# Antibody Fv design against a mycobacterial TUDOR domain-containing protein

The target was the hypervirulence associated protein TUDOR domain-containing protein from Mycobacteriaceae.

Target sequence, possibly a single domain: MSWQTGDFVTASREIDEMDVQTVPEGAVGTVAETTVFGKPKVVCFTVPTVWGPKRACVHVHRGDVELAG

Starting Fv, numbered sequentially along the heavy (H:) and light (L:) chains: VH: QVQLPESGPRLVKPSETLSLTCSVSGESINSRSYSWTWIRQHPGKGLEWIGNINHSGLTDYSPSLKTRLTISIDTSKNQFYLRLNSATAADTAVYYCARLKSVPLSPYYYRNVMDVWGQGTTVTVSS VL: DIVMTQSPLSLPVTPGEPASISCRSSQSLLDSNGNTYLDWYLQKPGQSPQLLIYLVSNRFSGVPDRFSGSGSGTYFTLKISRVEAEDVGVYYCMQDVQDTATFGQGTKVEIK

Predicted structure:
């Protein structure tokens, strides 16, 4: 199955990107951008913090996410 | 009326653990509506955020203190705690606890702000 | 960490006159959800801090309307339209655009 923009995913591992909220393993997000081959490129996660939920849009690679479901 | 008195030893020796208690009155610490925070203020200096905790034990820690820092909660005593290991003179400060209360952003988002503060307690780290 | 820089650090004021305090951040405080995570606090002499403004421009409950906040991105301003004697103290900006928070170094407002 190819991935689509708007697909719900979970983080399979922690994702760190400079100047962006760290995404913990198990965080839930949606695919914001796909590659021309239908793979996730950018995913926006909602990260729980005591300040409230923080949105983190990060570049993802193979193995970083899996379909929620 | 919600009150947040801070308590603990006023003098801590270097290398020992700085331990403080915030006793919450007038509100249940186990409430999903509120969360809890520690802030400090060094002598003659500005405010420094230490860390947050909520009813379920989720924490946010200041990166500069994280390796020495533990914040914990005891819902049965209506208290939350600050432990800062390996104290140095740089930890001398007035320590505040505060309540975090949600303010709405949109239908799907909220954000917590420090709406009620304790009176503060002075801790000195000295030989 | 996001560095918050206030200007001026000391602000002598005359009662009845306007006052303005600026705050700059080392990176944008705008989140991808469209909100900007910048607050203002006041610590009056001998008191604990109190919240004045949240999310750039929202006055907290009980805060007089002579206080207003504005700004975006990395530059923010707190304005007092007519300073009163009770407004003296140290004003701090604070950000929590991620899971951590940092304060500015403070602006001391005093009657000259």
């Amino acid at each position: 199955m190819s991935w689509q923009t708007g697909d719900f995913v979970t983080a399979s591992r922690e994702i760190d990107e400079m100047d962006v909220q760290t995404v913990p393993e198990g965080a839930v997000g949606t695919v914001a951008e796909t590659t021309v081959f239908g793979k996730p490129k950018v995913v926006c996660f909602t990260v729980p913090t005591v300040w409230g939920p923080k949105r983190a849009c990060v570049h993802v690679h193979r193995g970083d996410v899996e379909l929620a479901g | 009326q919600v009150q947040l008195p801070e308590s603990g030893p006023r003098l801590v020796k270097p290398s020992e653990t700085l331990s403080l208690t915030c006793s919450v009155s007038g509100e249940s610490i186990n409430s999903r509506s509120y969360s809890w925070t520690w802030i400090r203020q060094h002598p003659g200096k500005g405010l420094e955020w230490i860390g947050n905790i909520n009813h379920s034990g989720l924490t946010d820690y200041s990166p500069s203190l994280k390796t020495r820092l533990t914040i914990s909660i005891d819902t049965s005593k209506n208290q939350f705690y600050l432990r800062l290991n390996s104290a140095t003179a740089a930890d001398t400060a007035v320590y505040y606890c505060a309540r975090l209360k949600s303010v709405p952003l949109s239908p799907y988002y909220y954000r917590n702000v420090m709406d009620v503060w304790g009176q503060g307690t002075t801790v000195t780290v000295s030989s | 960490d996001i560095v918050m820089t206030q200007s001026p650090l000391s602000l002598p004021v005359t009662p009845g006159e306007p006052a303005s305090i600026s705050c700059r951040s080392s990176q944008s405080l705008l989140d991808s959800n469209g909100n900007t995570y910048l607050d203002w606090y006041l610590q009056k002499p001998g008191q604990s801090p109190q919240l004045l403004i949240y999310l750039v421009s929202n006055r907290f409950s009980g805060v007089p309307d002579r206080f207003s906040g504005s700004g975006s991105g990395t530059y923010f301003t707190l304005k007092i339209s007519r300073v009163e004697a009770e407004d003296v103290g140290v004003y701090y900006c604070m950000q929590d655009v991620q899971d951590t928070a940092t304060f500015g170094q403070g602006t001391k407002v005093e009657i000259k």

All structures and effects on binding described here were computed from models of the complex, not measured.

## 1. H:N112V

The replacement H:N112V in CDR-H3 ranked far lower than the starting design, which remained the baseline. The asparagine had lain against target W51 and formed hydrogen bonds with the backbone of target V50 and W51. The mutant could not be placed reliably on the target. Valine has no polar side-chain group, so this particular baseline may have depended on the amide to hold the target loop.

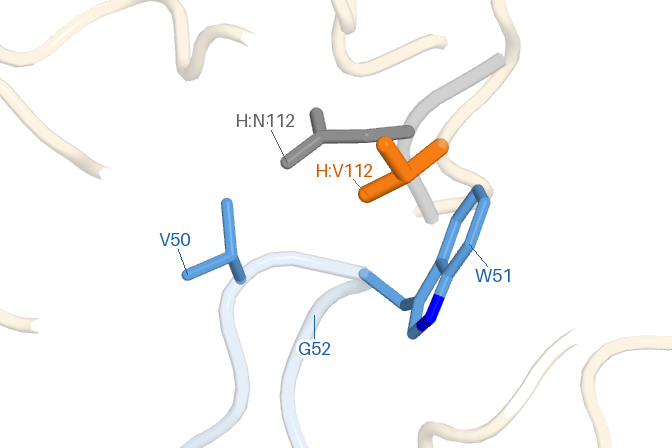
H:N112V overlaid on the baseline pose near target V50, W51 and G52, with the old side chain gray, the new one orange and target residues blue. Throughout, dashed lines are the polar contacts of just the one model drawn; the text follows the consensus of the predictions, so the two can differ.

## 2. H:L58Y and L:T100V

Together, H:L58Y and L:T100V were predicted to impair binding severely. H:L58 in CDR-H2 had rested against target T49 and V50, whereas L:T100 in CDR-L3 only grazed target W51. No dependable complex emerged. A bulky tyrosine may have fitted poorly where leucine sat, but the effects of the two replacements could not be separated.

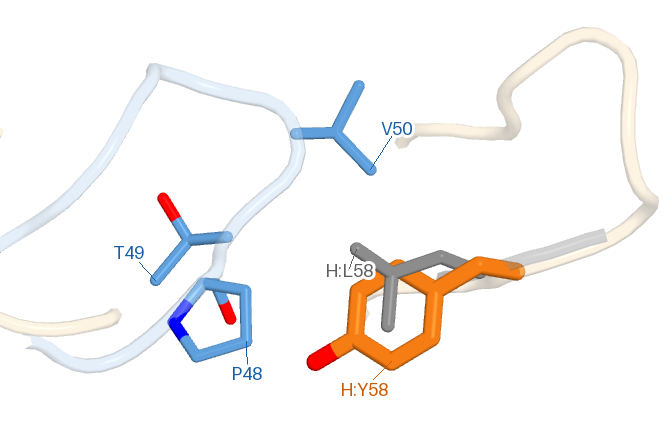
H:L58Y superimposed on the baseline pose beside target P48, T49 and V50.

## 3. L:Y37F and L:D96P

The mutant carrying L:Y37F and L:D96P was predicted to bind worse. In CDR-L1, phenylalanine lost the tyrosine's faint contact with target P53 and K54. In CDR-L3, proline stayed against target W51 but lost the aspartate's salt bridge and backbone hydrogen bond to target K54.

Nearby, hydrogen bonds from L:Q98 to target D19 and from the L:D99 backbone to target Q21 disappeared, although H:R111 and H:M114 gained contact with target W51. Proline may have distorted CDR-L3, but neither replacement was tested alone.

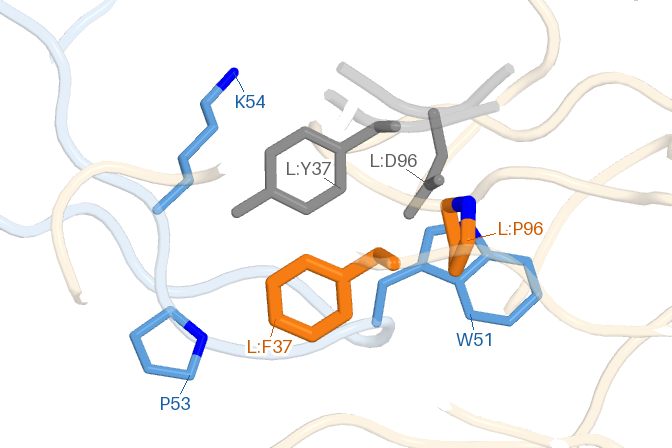
L:D96P and L:Y37F with target W51, P53 and K54.

## 4. L:Q27M

L:Q27M left predicted binding essentially unchanged and was not retained. Methionine lay against target D19 just as glutamine had, suggesting that this CDR-L1 contact did not require an amide.

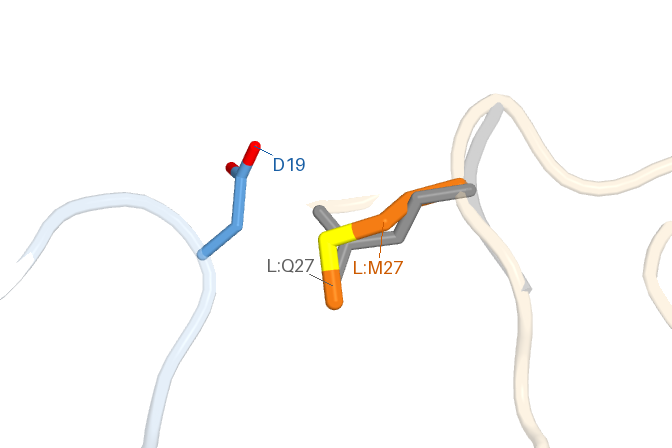
L:Q27M next to target D19.

## 5. H:N112R

H:N112R was expected to reduce affinity sharply. In place of the asparagine's hydrogen bonds to target V50 and W51, the model offered no trustworthy binding mode. Arginine can donate hydrogen bonds, but its length and charge probably suited this nonpolar loop poorly.

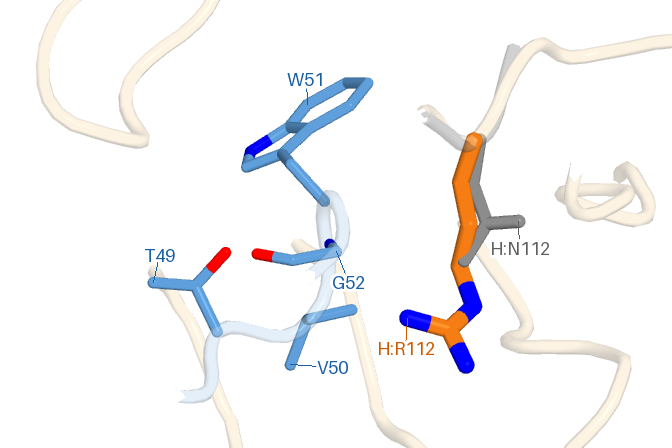
H:N112R alongside target T49, V50, W51 and G52.

## 6. L:Q98Y

With L:Q98Y, the mutant ranked about level with the baseline, which was kept. Tyrosine preserved the hydrogen bond to the backbone of target D19 and the contacts with target V20 and Q21, and it also leaned against D19. This CDR-L3 position apparently had room for a ring but gained nothing from it.

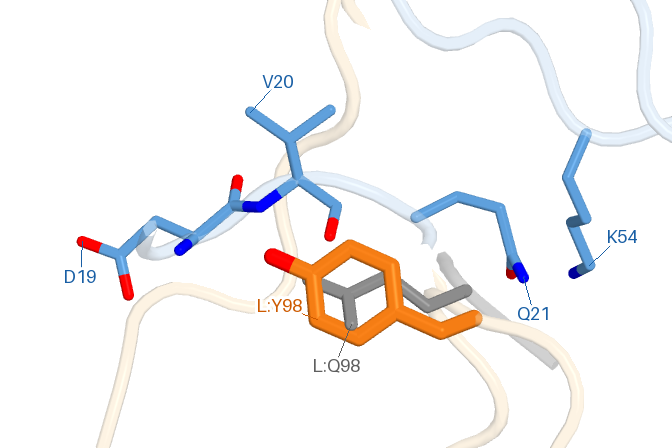
L:Q98Y among target D19, V20, Q21 and K54.

## 7. H:N112M

H:N112M was predicted to weaken binding greatly. The mutant had no reliable placement to compare with the asparagine's hold on target V50 and W51. Methionine is uncharged and can pack well against tryptophan, so the result suggested that hydrophobicity alone could not substitute for the short amide in this baseline.

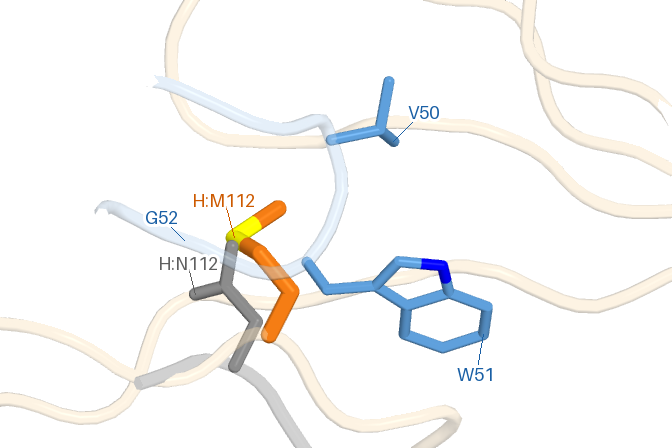
H:N112M near target V50, W51 and G52.

## 8. H:L58S

The single replacement H:L58S ranked far lower. Leucine had covered target T49 and V50, and with serine the position of the Fv became uncertain. A small polar side chain probably left too little nonpolar surface for this patch. Together with the tyrosine in mutant 2, this pointed tentatively to a preference for a medium-sized aliphatic residue.

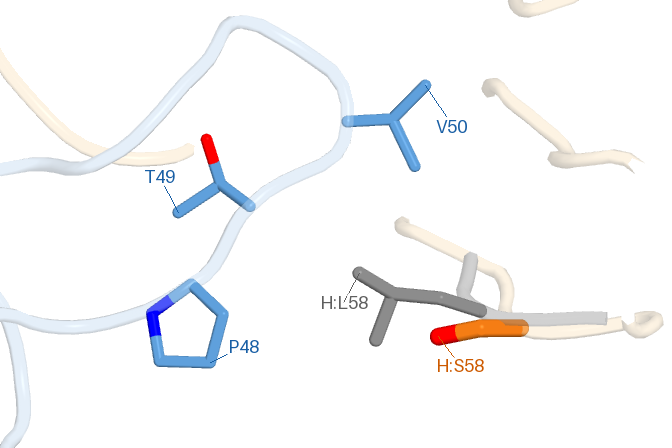
H:L58S laid over the baseline pose with target P48, T49 and V50.

## 9. H:N52T and H:R111K

Combining H:N52T with H:R111K was predicted to improve binding, and this mutant became the baseline. In CDR-H2, threonine kept the asparagine's contact with target V50 but not with W51. In CDR-H3, lysine only brushed target W51, as arginine had.

Elsewhere, H:M114 settled against target W51, and L:D31 met target K54 and formed a hydrogen bond to the backbone of target R55. H:N54 left target V50, and the salt bridge between L:D96 and target K54 was lost, so that bridge appeared dispensable. The gain may have reflected a reseating of the Fv, though neither replacement could be credited individually.

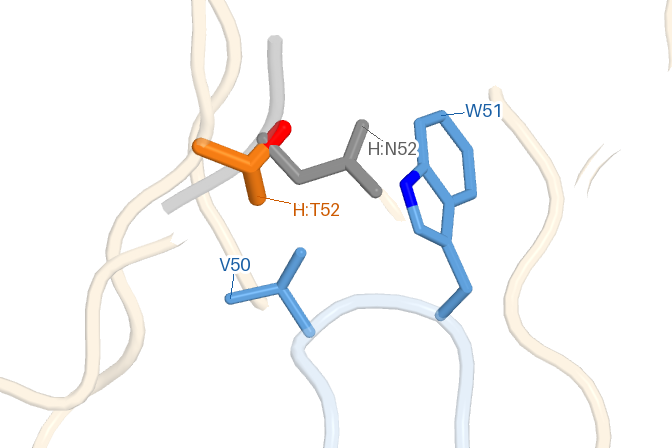
H:N52T beside target V50 and W51.

## 10. H:T59Y and L:D96L

The pair H:T59Y and L:D96L was predicted to bind much worse. H:T59 in CDR-H2 had made only marginal contact with target V50, while L:D96 had lain against target W51 and linked to target K54 through a backbone hydrogen bond. The mutant yielded no credible complex. As in mutant 3, losing the aspartate may have unsettled CDR-L3, but the added bulk at H:59 was also a possible cause.

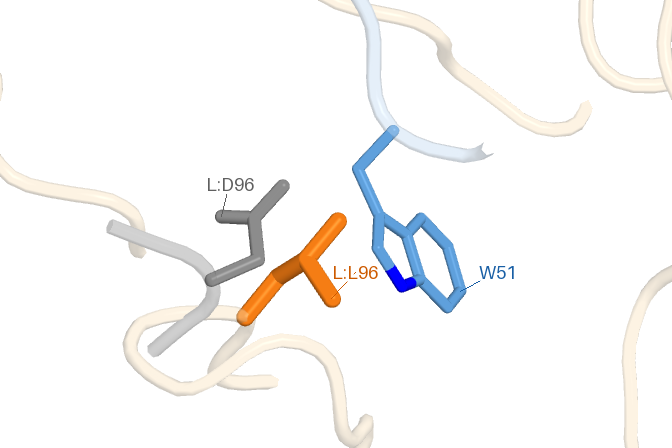
L:D96L next to target W51.

## 11. L:A101P

A large drop in affinity was expected for L:A101P. The alanine in CDR-L3 had sat against target W51, and the proline mutant could not be positioned with confidence. Proline adds bulk, restricts the backbone and removes its amide hydrogen, any of which might have disturbed a close fit around the tryptophan.

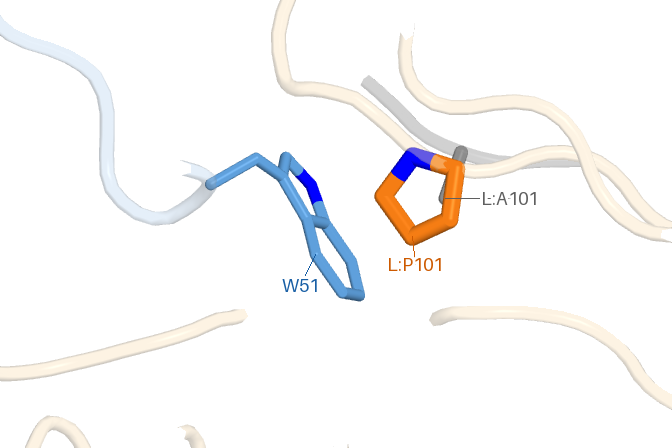
L:A101P overlaid on the baseline pose near target W51.

## 12. H:N112V

Introduced into the baseline containing H:N52T and H:R111K, H:N112V was predicted to strengthen binding and was carried forward. Valine kept the contact with target W51 while giving up the asparagine's hydrogen bonds. Those from H:D60 to target V50 and from L:V97 to target K54 also disappeared. In exchange, H:Y109 came to lie against target T46 and K54, forming a hydrogen bond with T46.

The same replacement had ranked far lower in mutant 1, so its effect depended on the earlier pair of replacements. These may have allowed CDR-H3 to adopt a position in which a compact nonpolar residue suited the tryptophan and H:Y109 could engage the target's strands.

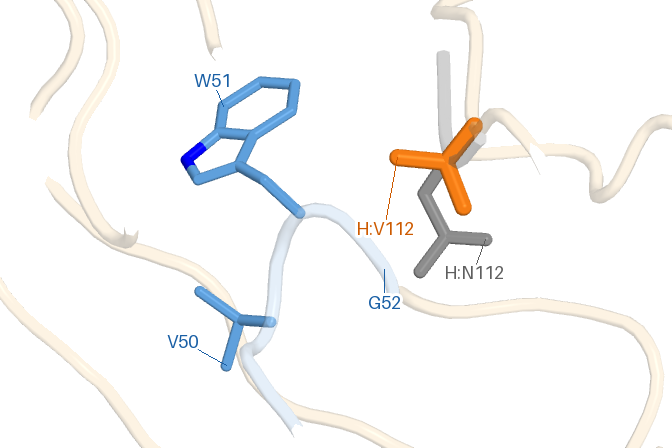
H:N112V with target V50, W51 and G52.

## 13. L:Q27D

L:Q27D was predicted to impair binding. Where neutral glutamine had touched target D19, aspartate placed one negative charge close to another. Repulsion was the likely explanation, consistent with the earlier tolerance of uncharged methionine.

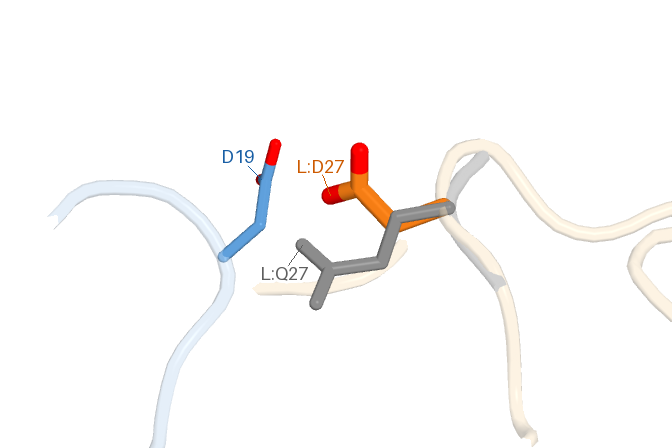
L:Q27D beside target D19.

## 14. L:T100D and L:A101L

The adjacent replacements L:T100D and L:A101L ranked far below the baseline. The threonine had skimmed target W51 and the alanine had pressed against it, but no reliable arrangement was found for the mutant. Leucine may have crowded the tryptophan, in keeping with the proline result, although the new charge could also have been responsible.

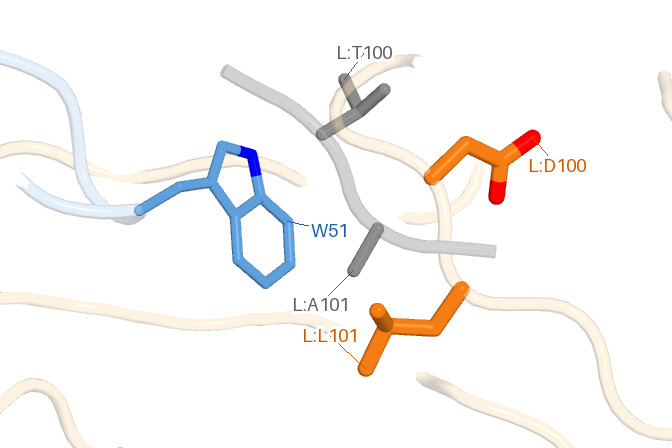
L:A101L and L:T100D near target W51.

## 15. H:I53W

H:I53W was expected to enhance affinity and entered the baseline. Neither isoleucine nor tryptophan at this CDR-H2 position made consistent contact with the target, and the only change noted was that L:M94 lost contact with target W51. The contacts did not explain the gain. An indirect effect on the shape of CDR-H2 was possible.

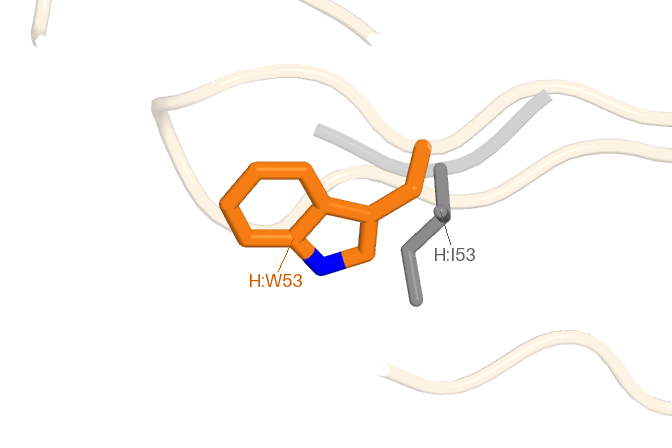
H:I53W, with no target residue near enough to be drawn.

## 16. H:T52P and H:T59V

Binding was predicted to weaken when H:T52P was paired with H:T59V. Proline maintained the contact with target V50, whereas valine lost the threonine's slight touch on that residue. H:W49 reached target V50, and hydrogen bonds formed from H:D60 to target V50 and from L:Q27 to target D19. However, H:Y109 lost its hold on target T46 and K54. That loss may have outweighed the gains, though it could not be traced to either replacement.

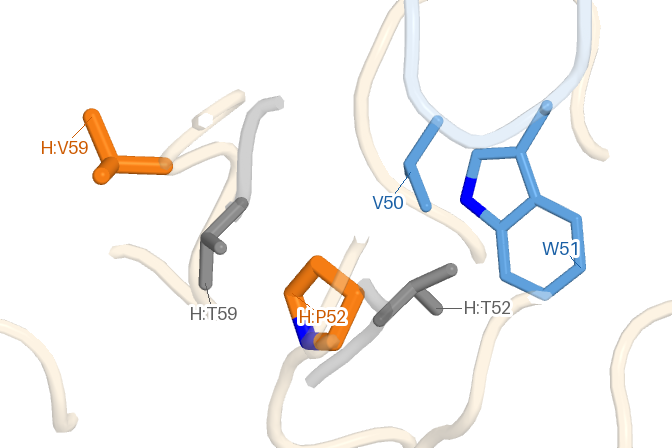
H:T52P and H:T59V alongside target V50 and W51.

## 17. H:Y109F

H:Y109F made no appreciable difference to predicted binding, and tyrosine was kept. Phenylalanine lost the hydrogen bond to target T46 but still lay across target T46, P53, K54 and R55. The ring therefore seemed to matter more than the hydroxyl.

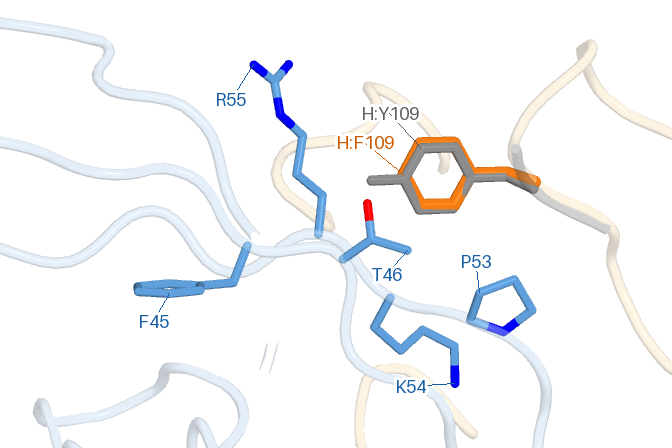
H:Y109F with target F45, T46, P53, K54 and R55.

## 18. L:Y37N

The L:Y37N mutant ranked lower and was not adopted. In this baseline, tyrosine rested against target K54, which the shorter asparagine scarcely reached. L:D31 also lost its contacts with target K54 and R55, including its hydrogen bond, while L:S32 gained one to the R55 backbone and H:W49 touched target V50. The tyrosine had probably supported both the lysine's aliphatic stem and the placement of CDR-L1.

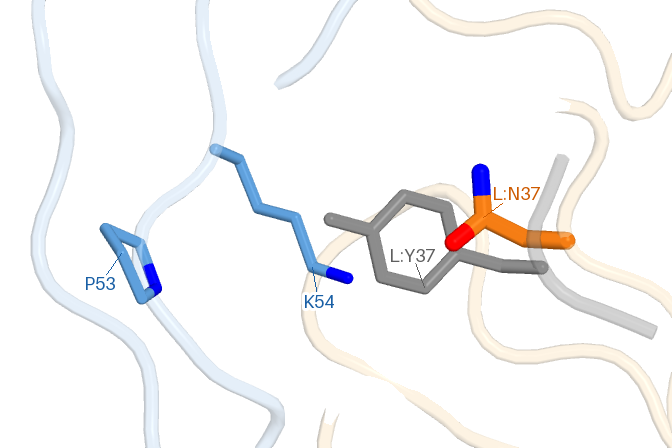
L:Y37N near target P53 and K54.

## The final design

The best design was mutant 15, which carried H:N52T, H:I53W, H:R111K and H:N112V with an unchanged light chain. It ranked far higher than the starting design, and its interface was modelled with confidence.

Final sequence: VH: QVQLPESGPRLVKPSETLSLTCSVSGESINSRSYSWTWIRQHPGKGLEWIGTWNHSGLTDYSPSLKTRLTISIDTSKNQFYLRLNSATAADTAVYYCARLKSVPLSPYYYKVVMDVWGQGTTVTVSS VL: DIVMTQSPLSLPVTPGEPASISCRSSQSLLDSNGNTYLDWYLQKPGQSPQLLIYLVSNRFSGVPDRFSGSGSGTYFTLKISRVEAEDVGVYYCMQDVQDTATFGQGTKVEIK

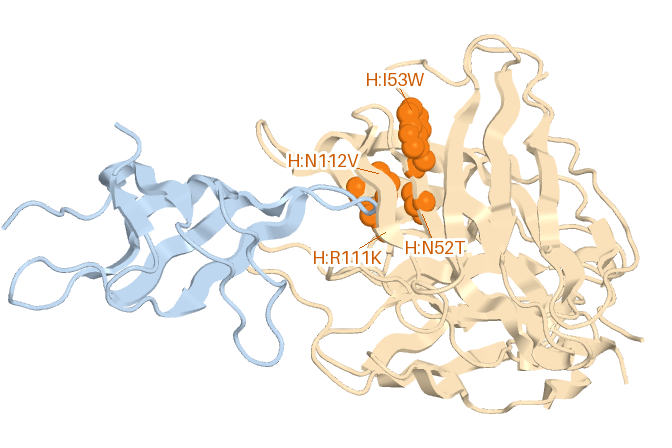
The final complex, with the target pale blue, the binder pale orange and side chains that differ from the start shown as orange spheres.

## What the predictions favored

The interface centered on the target's T49–G52 loop. Target W51 was enclosed largely by nonpolar residues, including H:W49, H:L100, H:V112, H:M114 and L:A101, while H:T52, H:L58 and H:D60 met target V50. The predictions favored a medium aliphatic side chain at H:58 and a small one at L:101. At H:112, valine was preferred to asparagine only after H:N52T and H:R111K were in place.

Along the target's strands, the models favored an aromatic ring at H:109, with or without a hydroxyl, and tyrosine at L:37 beside target K54. Polar contacts came from L:D31 to target R55, L:Q98 to target D19 and L:D99 to target Q21. Near target D19, uncharged alternatives were tolerated at L:27 and L:98. Tryptophan at H:53 was favored without any direct contact.

The predictions argued against a negative charge beside target D19, serine at H:58, proline at L:101 and, at least in the starting design, long side chains at H:112. Replacing L:D96, enlarging H:58 and placing proline at H:52 were also unfavorable, although each was tested only alongside another replacement.